The target was the gas vesicle synthesis protein GvpO.

Target sequence: MDISSAQAAAKRAVEILVELIPEAKYAALEGIELSEDGTSWRVVVGYVLGSDLPTTALAGLSASPRSLRTYKTLTLDGATLELKKMEPYHEPS

Starting minibinder: MPARSIILRFRAPGGTYAADVPRDKVEPFVRDLARRLRRARPGSDDAATLVTVLEIMTQFRLPERVSRRVRRALAEHAAAN

Co-folded model of the target and the binder:
């Protein structure tokens, strides 16, 4: 009954994040789960704010440190991929 | 402090696909996906599942050599399709 693929959900989540946070750099997928009932996608996206990067990373000369990444969880509708919610992600302790 | 894992869980043609891959194991994970795709029967559910996983992997930030392996596997499969 899920008519949207995980590929599409992941791409859409990254697109939405960059639209909502235009200063985000290096936005990338960090995880993707379909809900148990198949009605929503939970997509974790990581990024770095440009203001937090050293000059070498802004020029693309080094990878940004993982400690500088901020993570969001985007909940998308399973069928339409519309954003239902964006919230801070916290890794389970 | 351990590196963050890549978490994948979704429905695929061959059923529910699930993986929890530590970041330091991502390269061998990708190598295994590519190998399995080369061996999978064309048009099978296994092949479709492996393609889906590899397509999703293109959206992660991976070391360039790993990203290149993902793209090569997909291109080789598409050419043989």
């Amino acid at each position: 009954m899920d008519i949207s693929s995980a590929q599409a959900a992941a791409k859409r989540a990254v697109e939405i994040l960059v639209e909502l946070i235009p200063e985000a750099k290096y936005a990338a997928l960090e995880g993707i789960e379909l809900s148990e009932d198949g009605t929503s996608w939970r997509v974790v996206v990581g990024y770095v704010l440009g203001s937090d990067l050293p000059t070498t990373a802004l020029a693309g000369l080094s990878a940004s440190p993982r400690s500088l990444r901020t993570y969001k969880t985007l909940t998308l509708d399973g069928a339409t991929l519309e954003l239902k919610k964006m919230e801070p992600y916290h890794e389970p302790s | 402090m351990p590196a963050r894992s890549i978490i994948l869980r979704f429905r695929a043609p061959g059923g529910t696909y699930a993986a929890d891959v530590p970041r330091d194991k991502v390269e061998p994970f990708v190598r295994d996906l590519a190998r399995r795709l080369r061996r999978a029967r064309p048009g099978s559910d296994d092949a479709a599942t492996l393609v889906t996983v590899l397509e999703i992997m293109t959206q992660f930030r991976l070391p360039e050599r790993v990203s290149r392996r993902v793209r090569r596997a997909l291109a080789e499969h598409a050419a043989a399709n």

Every structure and binding outcome described here was computed, not measured.

The first mutant changed binder Ile7 to Tyr and Glu55 to Ile. Ile7, on the first strand, paired backbones with target Ile32 and touched Glu33; Glu55, on the second helix, grazed target Gln7. Binding-wise, the mutant was predicted to be essentially unchanged. Tyr7 spread over target Gly31, Ile32, Glu33 and Val44, and Ile55 met Gln7, but the extra contact brought no evident benefit.

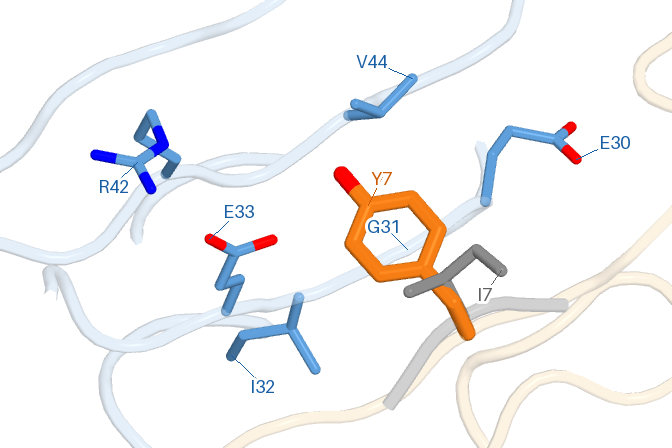
Ile7 to Tyr, with the old side chain gray, the new one orange, and target residues including Gly31, Ile32, Glu33 and Val44 blue. The close-ups each come from a single predicted structure, whose polar contacts are dashed; only those that persist from model to model count as bonds in the text.

Next, binder Ile7 went to Val and Phe10 to Ala. Phe10, on the same strand, had rested against target Ala6 and Trp41. The pair was predicted to reduce affinity. No reliable binding mode emerged, possibly because removing the ring cost a hydrophobic anchor.

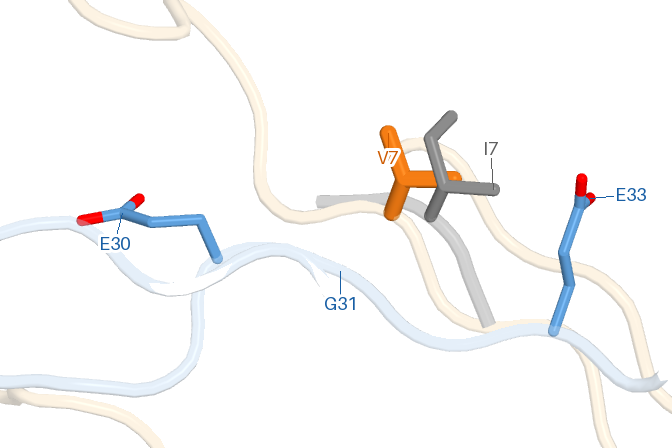
Ile7 to Val, near target Glu30, Gly31 and Glu33.

Binder Arg4 to Gly removed a loop side chain lying against target Glu91, and came with Glu55 to Met. The modelled complex was left about as stable as before. Gly4 made no lasting contact and Met55 leaned on target Gln7, suggesting that Arg4 was dispensable.

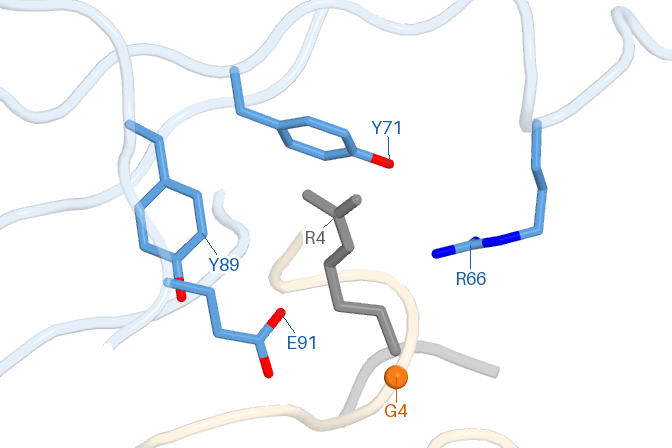
Arg4 to Gly, near target Tyr71, Tyr89 and Glu91.

Binder Met1 to Ser was paired with Gln59 to Leu. Met1 had no steady partner; helical Gln59 touched target Ala10, Lys11 and Leu29 and hydrogen-bonded to the backbone of Gln7 and Lys11. Predicted binding went up sharply, and this became the working design. Leu59 kept the packing and a backbone bond to target Leu29, probably suiting this largely nonpolar patch better than an amide. Ser1 also bonded to target Glu91, and binder Pro2 settled onto target Glu30 and Val44, so either swap could have contributed.

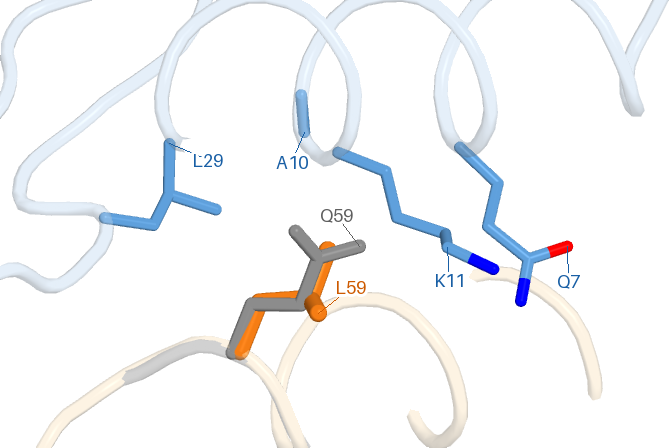
Gln59 to Leu, among target Gln7, Ala10, Lys11 and Leu29.

Binder Leu59, in that patch, then went to Arg, and Arg61, in a loop against target Tyr26, to Lys. Predicted binding was severely impaired. Lys61 still reached Tyr26, but Arg59 lost target Ala10, and contacts elsewhere with target Ile3 and Gln7 disappeared. A charge in the nonpolar patch seemed the likelier cause.

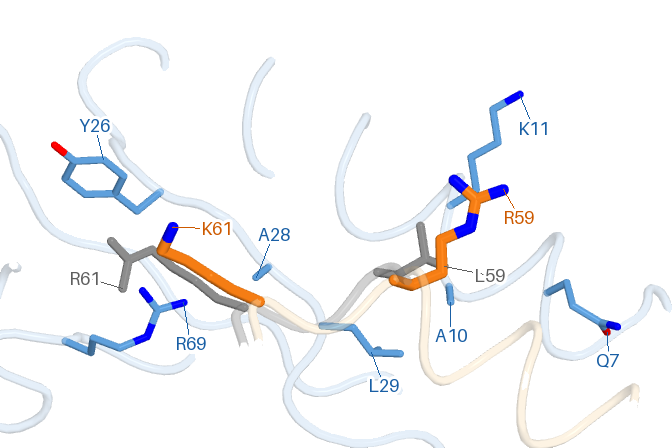
Leu59 to Arg and Arg61 to Lys, near target Ala10, Lys11, Tyr26 and Leu29.

Binder Pro2 to Glu accompanied Arg9 to Tyr. Pro2 had nestled among target Glu30, Val44, Tyr71 and Tyr89, while Arg9 paired backbones with target Ile32 and Leu34 and formed a salt bridge to Glu33. The swaps were computed to be strongly affinity-reducing. The binder could not be placed with confidence, perhaps because both made it more negative beside an acidic surface.

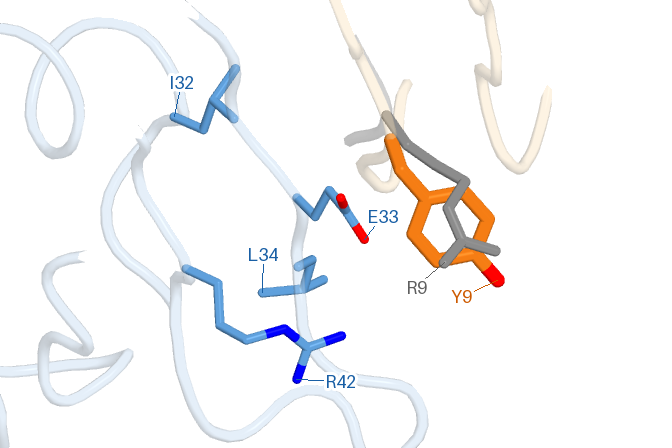
Arg9 to Tyr, near target Ile32, Glu33, Leu34 and Arg42.

In the binder's loops, Arg23 went to Leu and Phe60 to Ser. Arg23 had formed a salt bridge with target Glu30 and touched Arg66; Phe60 had covered target Leu29, Glu30 and Gly31. This left the predicted stability of the complex roughly unchanged. Both replacements only brushed the target, so neither the bridge nor the ring appeared essential.

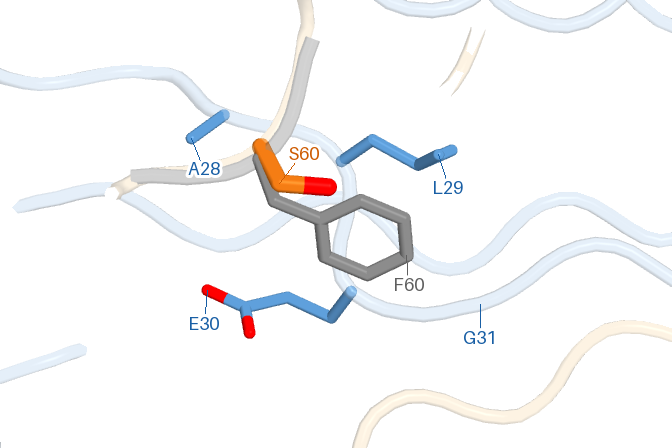
Phe60 to Ser, beside target Ala28 through Gly31.

Binder Phe60 to Met came with Leu8 to Ile, at a strand position that only grazed target Ile32. Predicted binding went up, and both swaps entered the working design. Met60 touched just Leu29 of the target, while binder Ile56 gained target Ile32 and contacts with target Ile3 lapsed. The helix may have seated differently, though through which swap was unclear.

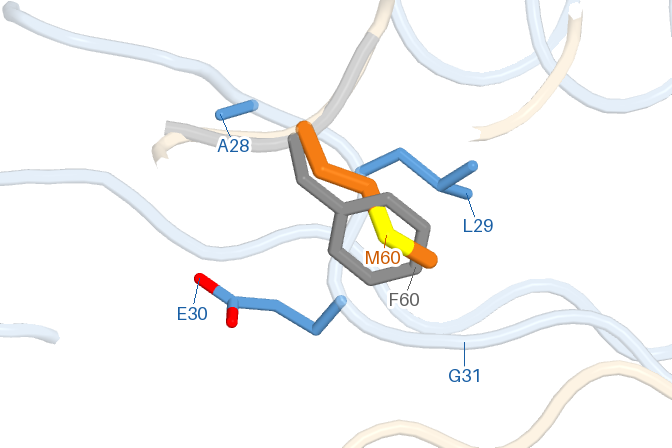
Phe60 to Met, beside target Ala28 through Gly31.

Binder Ile6, which skimmed target Glu30, went to Val, and Leu59, backbone-bonded to target Leu29, to Pro. In binding terms, the mutant was predicted to be greatly impaired. No trustworthy complex was obtained. Proline lacks an amide hydrogen and strains helices, so it plausibly disrupted the local backbone.

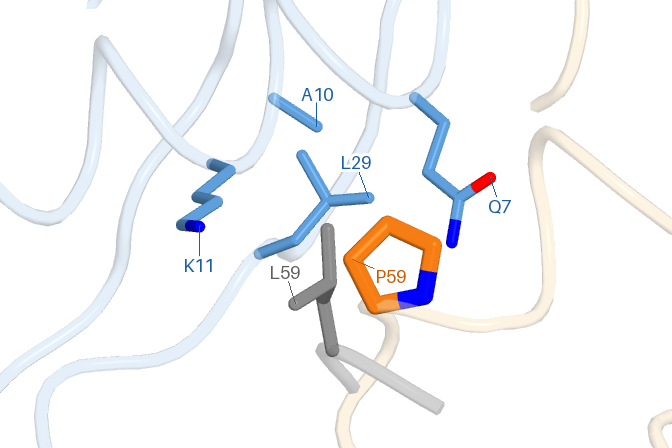
Leu59 to Pro, near target Gln7, Ala10, Lys11 and Leu29.

Binder Ser1 to Glu and Phe10 to Val altered the residue bonded to target Glu91 and the ring against target Ala6 and Trp41. The prediction was a large loss of affinity. Val10 retained both partners, presumably filling the space less well. Glu1 scarcely reached Glu91, perhaps through repulsion, and binder Pro2 lost target Glu30, Val44 and Tyr89.

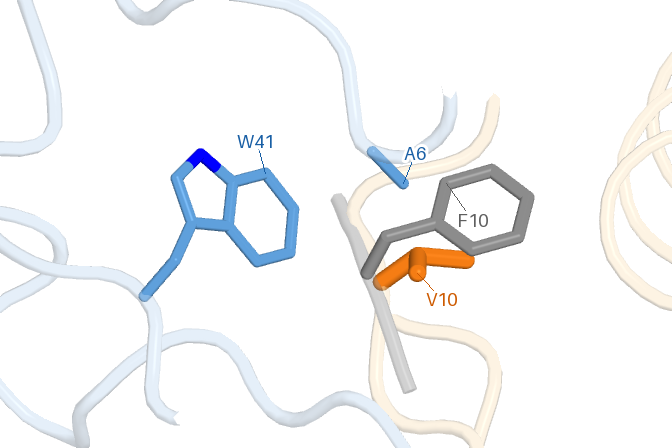
Phe10 to Val, beside target Ala6 and Trp41.

Binder Ile8, marginally touching target Ile32, went to Val, and Arg61, near the like charge of target Arg69, also to Val. Together they strongly destabilized the modelled complex. Val61 found target Ala28 and Val8 remained peripheral, but binder Ser1 lost target Glu91 and Pro2 lost target Glu30 and Val44. Contacts at the swapped positions did not explain the drop.

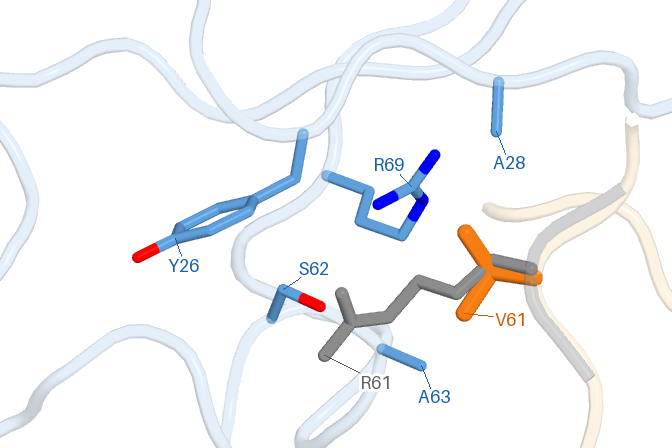
Arg61 to Val, near target Tyr26, Ala28 and Arg69.

Binder Ile7 to Phe was combined with Glu55 to Asn; the old side chains lay against target Glu33 and Gln7, respectively. Computed binding rose, and the working design took both swaps. Phe7 kept the backbone pairing and covered target Gly31, Ile32, Glu33 and Val44, while Asn55 stayed on Gln7 and binder Ser1 lost its hydrogen bond. Broader packing may have helped, but Tyr7 had made the same contacts without a gain, so the missing hydroxyl, Asn55 or the intervening swaps could have mattered.

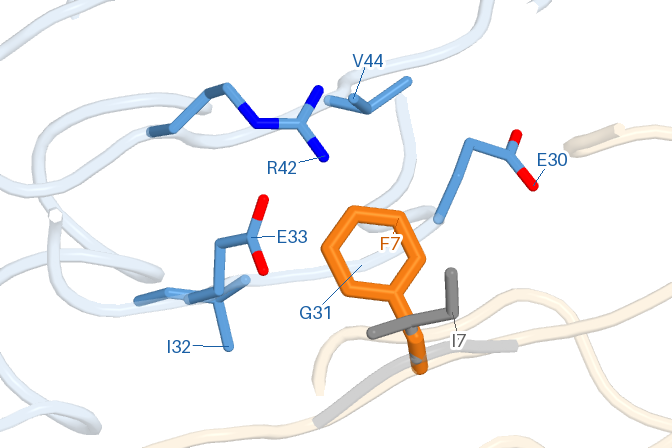
Ile7 to Phe, over target Gly31, Ile32, Glu33 and Val44.

Binder Ile8 to Tyr and Met60 to Trp enlarged the residues beside target Ile32 and Leu29. Modelled binding was badly impaired. Trp60 touched target Leu29 and Glu30 and hydrogen-bonded to their backbone, and Tyr8 stayed marginal. However, binder Phe7 and Ile56 lost their packing against target Ile32, and Pro2 against target Val44, suggesting that the bulk displaced neighbours.

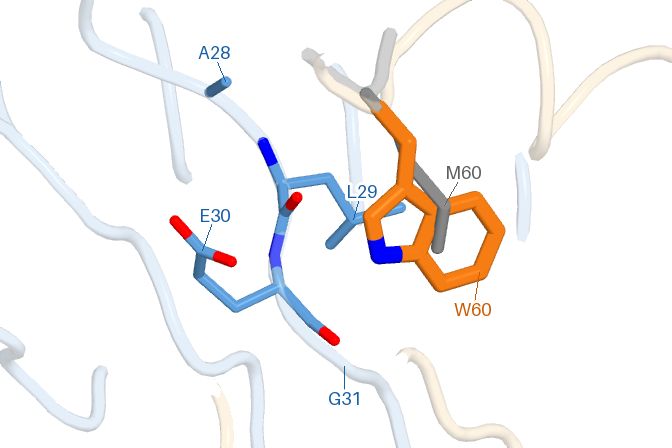
Met60 to Trp, beside target Ala28 through Gly31.

Binder Ala3, against target Arg66, went to Leu, and Ile6, skimming target Glu30, to Pro. These swaps were predicted to lower affinity. Leu3 took over target Glu30 and Tyr71 from binder Pro2, which also lost target Val44. New hydrogen bonds formed nearby, but apparently could not offset the rearranged terminus or a proline in the strand.

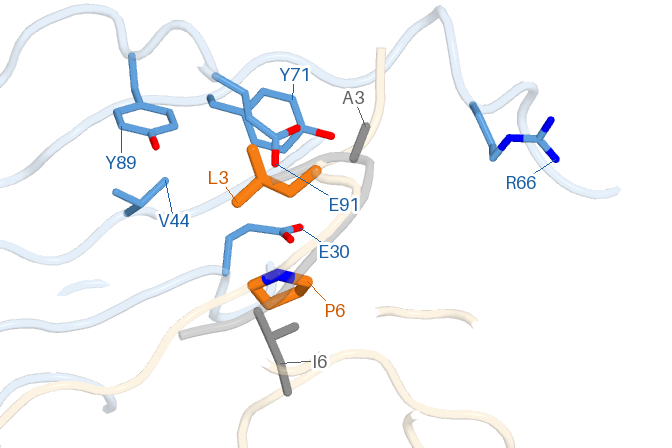
Ala3 to Leu and Ile6 to Pro, near target Glu30, Arg66, Tyr71, Tyr89 and Glu91.

Binder Phe10, against target Ala6 and Trp41, went to Trp, and Met60, on target Leu29, to Glu. The complex was predicted to be greatly destabilized. No convincing placement was found; the larger ring may not have fitted, or the new acid may have been repelled by target Glu30.

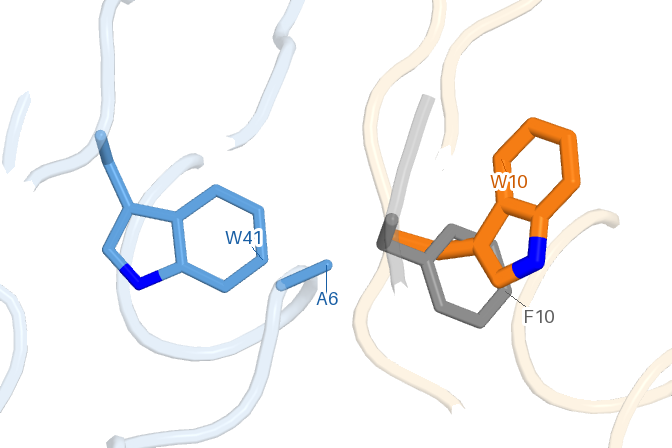
Phe10 to Trp, laid onto the earlier design's pose beside target Ala6 and Trp41.

Binder Phe7 to Ile and Phe10 to Ser removed the ring covering target Gly31 to Glu33 and Val44, and the one against Ala6 and Trp41. Expected binding fell steeply. Ile7 kept only its backbone bond and target Glu33, and Ser10 lost target Ala6. Reduced hydrophobic burial was the likely reason.

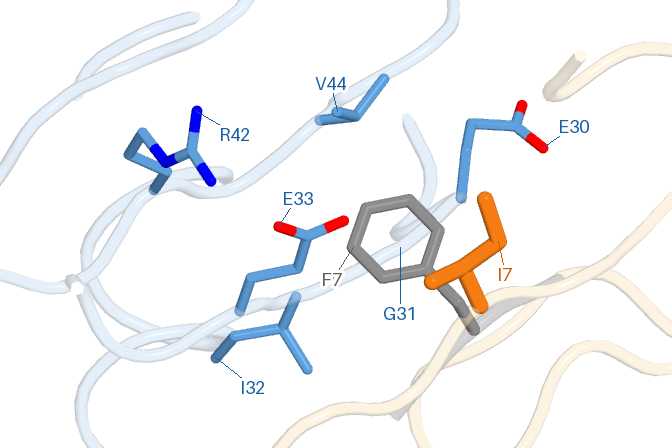
Phe7 to Ile, near target Gly31, Ile32, Glu33 and Val44.

Binder Ser5, grazing target Glu30, went to Arg, and Arg61, touching target Tyr26 near Arg69, to Glu. Binding-wise, the prediction was about the same. Arg5 remained peripheral, and Glu61 formed a salt bridge with target Arg66, perhaps too exposed to add much.

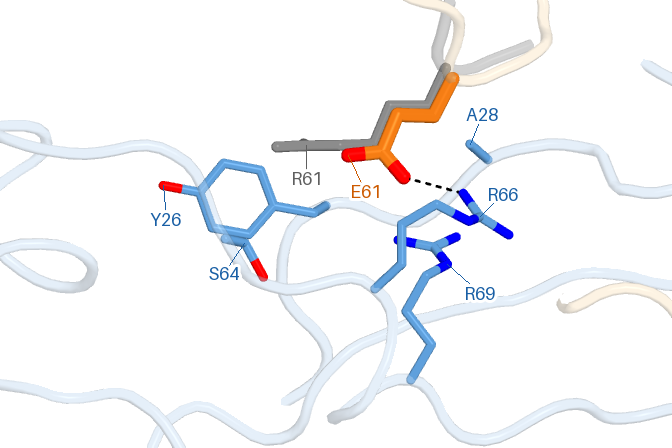
Arg61 to Glu, near target Tyr26, Arg66 and Arg69.

Binder Ala3, beside target Arg66, went to Arg, and Leu59, on target Ala10, Lys11 and Leu29, to Tyr. The pair was computed to be roughly affinity-neutral. Arg3 added target Tyr71 and a hydrogen bond to the Arg69 backbone. Tyr59 preserved the leucine's contacts, suggesting that the patch could also accept an aromatic ring.

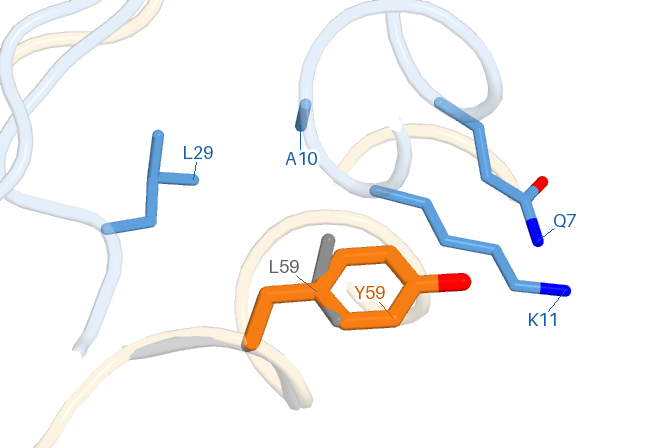
Leu59 to Tyr, among target Gln7, Ala10, Lys11 and Leu29.

The best design overall carried Met1 to Ser, Ile7 to Phe, Leu8 to Ile, Glu55 to Asn, Gln59 to Leu and Phe60 to Met. It had a confidently modelled interface and was predicted to bind far better than the start.

Its sequence: SPARSIFIRFRAPGGTYAADVPRDKVEPFVRDLARRLRRARPGSDDAATLVTVLNIMTLMRLPERVSRRVRRALAEHAAAN

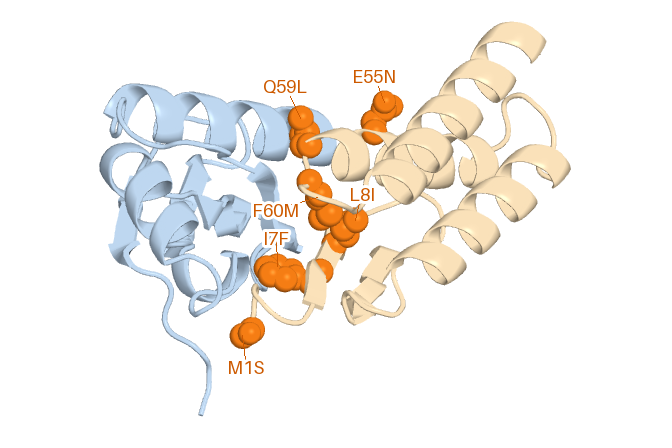
The final complex, with the target pale blue, the binder pale orange and side chains differing from the start as orange spheres.

The predictions favored a binder that paired its strand with the backbone of target Ile32 and Leu34 and flanked it with well-fitted hydrophobic side chains. Because swaps came in pairs, each positional preference remained an inference. On the binder's strand, they favored Phe10 against target Ala6 and Trp41, where every mutant with a smaller or larger residue fared worse, along with Phe7 reaching target Val44, Ile8, and Arg9 beside target Glu33. Around the helix, they favored Ile56 against target Ala6 and Ile32, leucine or tyrosine at 59 on target Ala10, Lys11 and Leu29, and methionine at 60. At the binder's N terminus, they favored keeping Pro2 seated on target Glu30 and Val44.

The swaps to avoid, by these predictions, were proline at binder position 6 or 59, arginine at 59, acids at 1, 2 or 60, and extra bulk at 8 and 60 together. Salt bridges from binder positions 23 and 61 appeared to matter little, and new contacts did not pay when the existing packing was lost.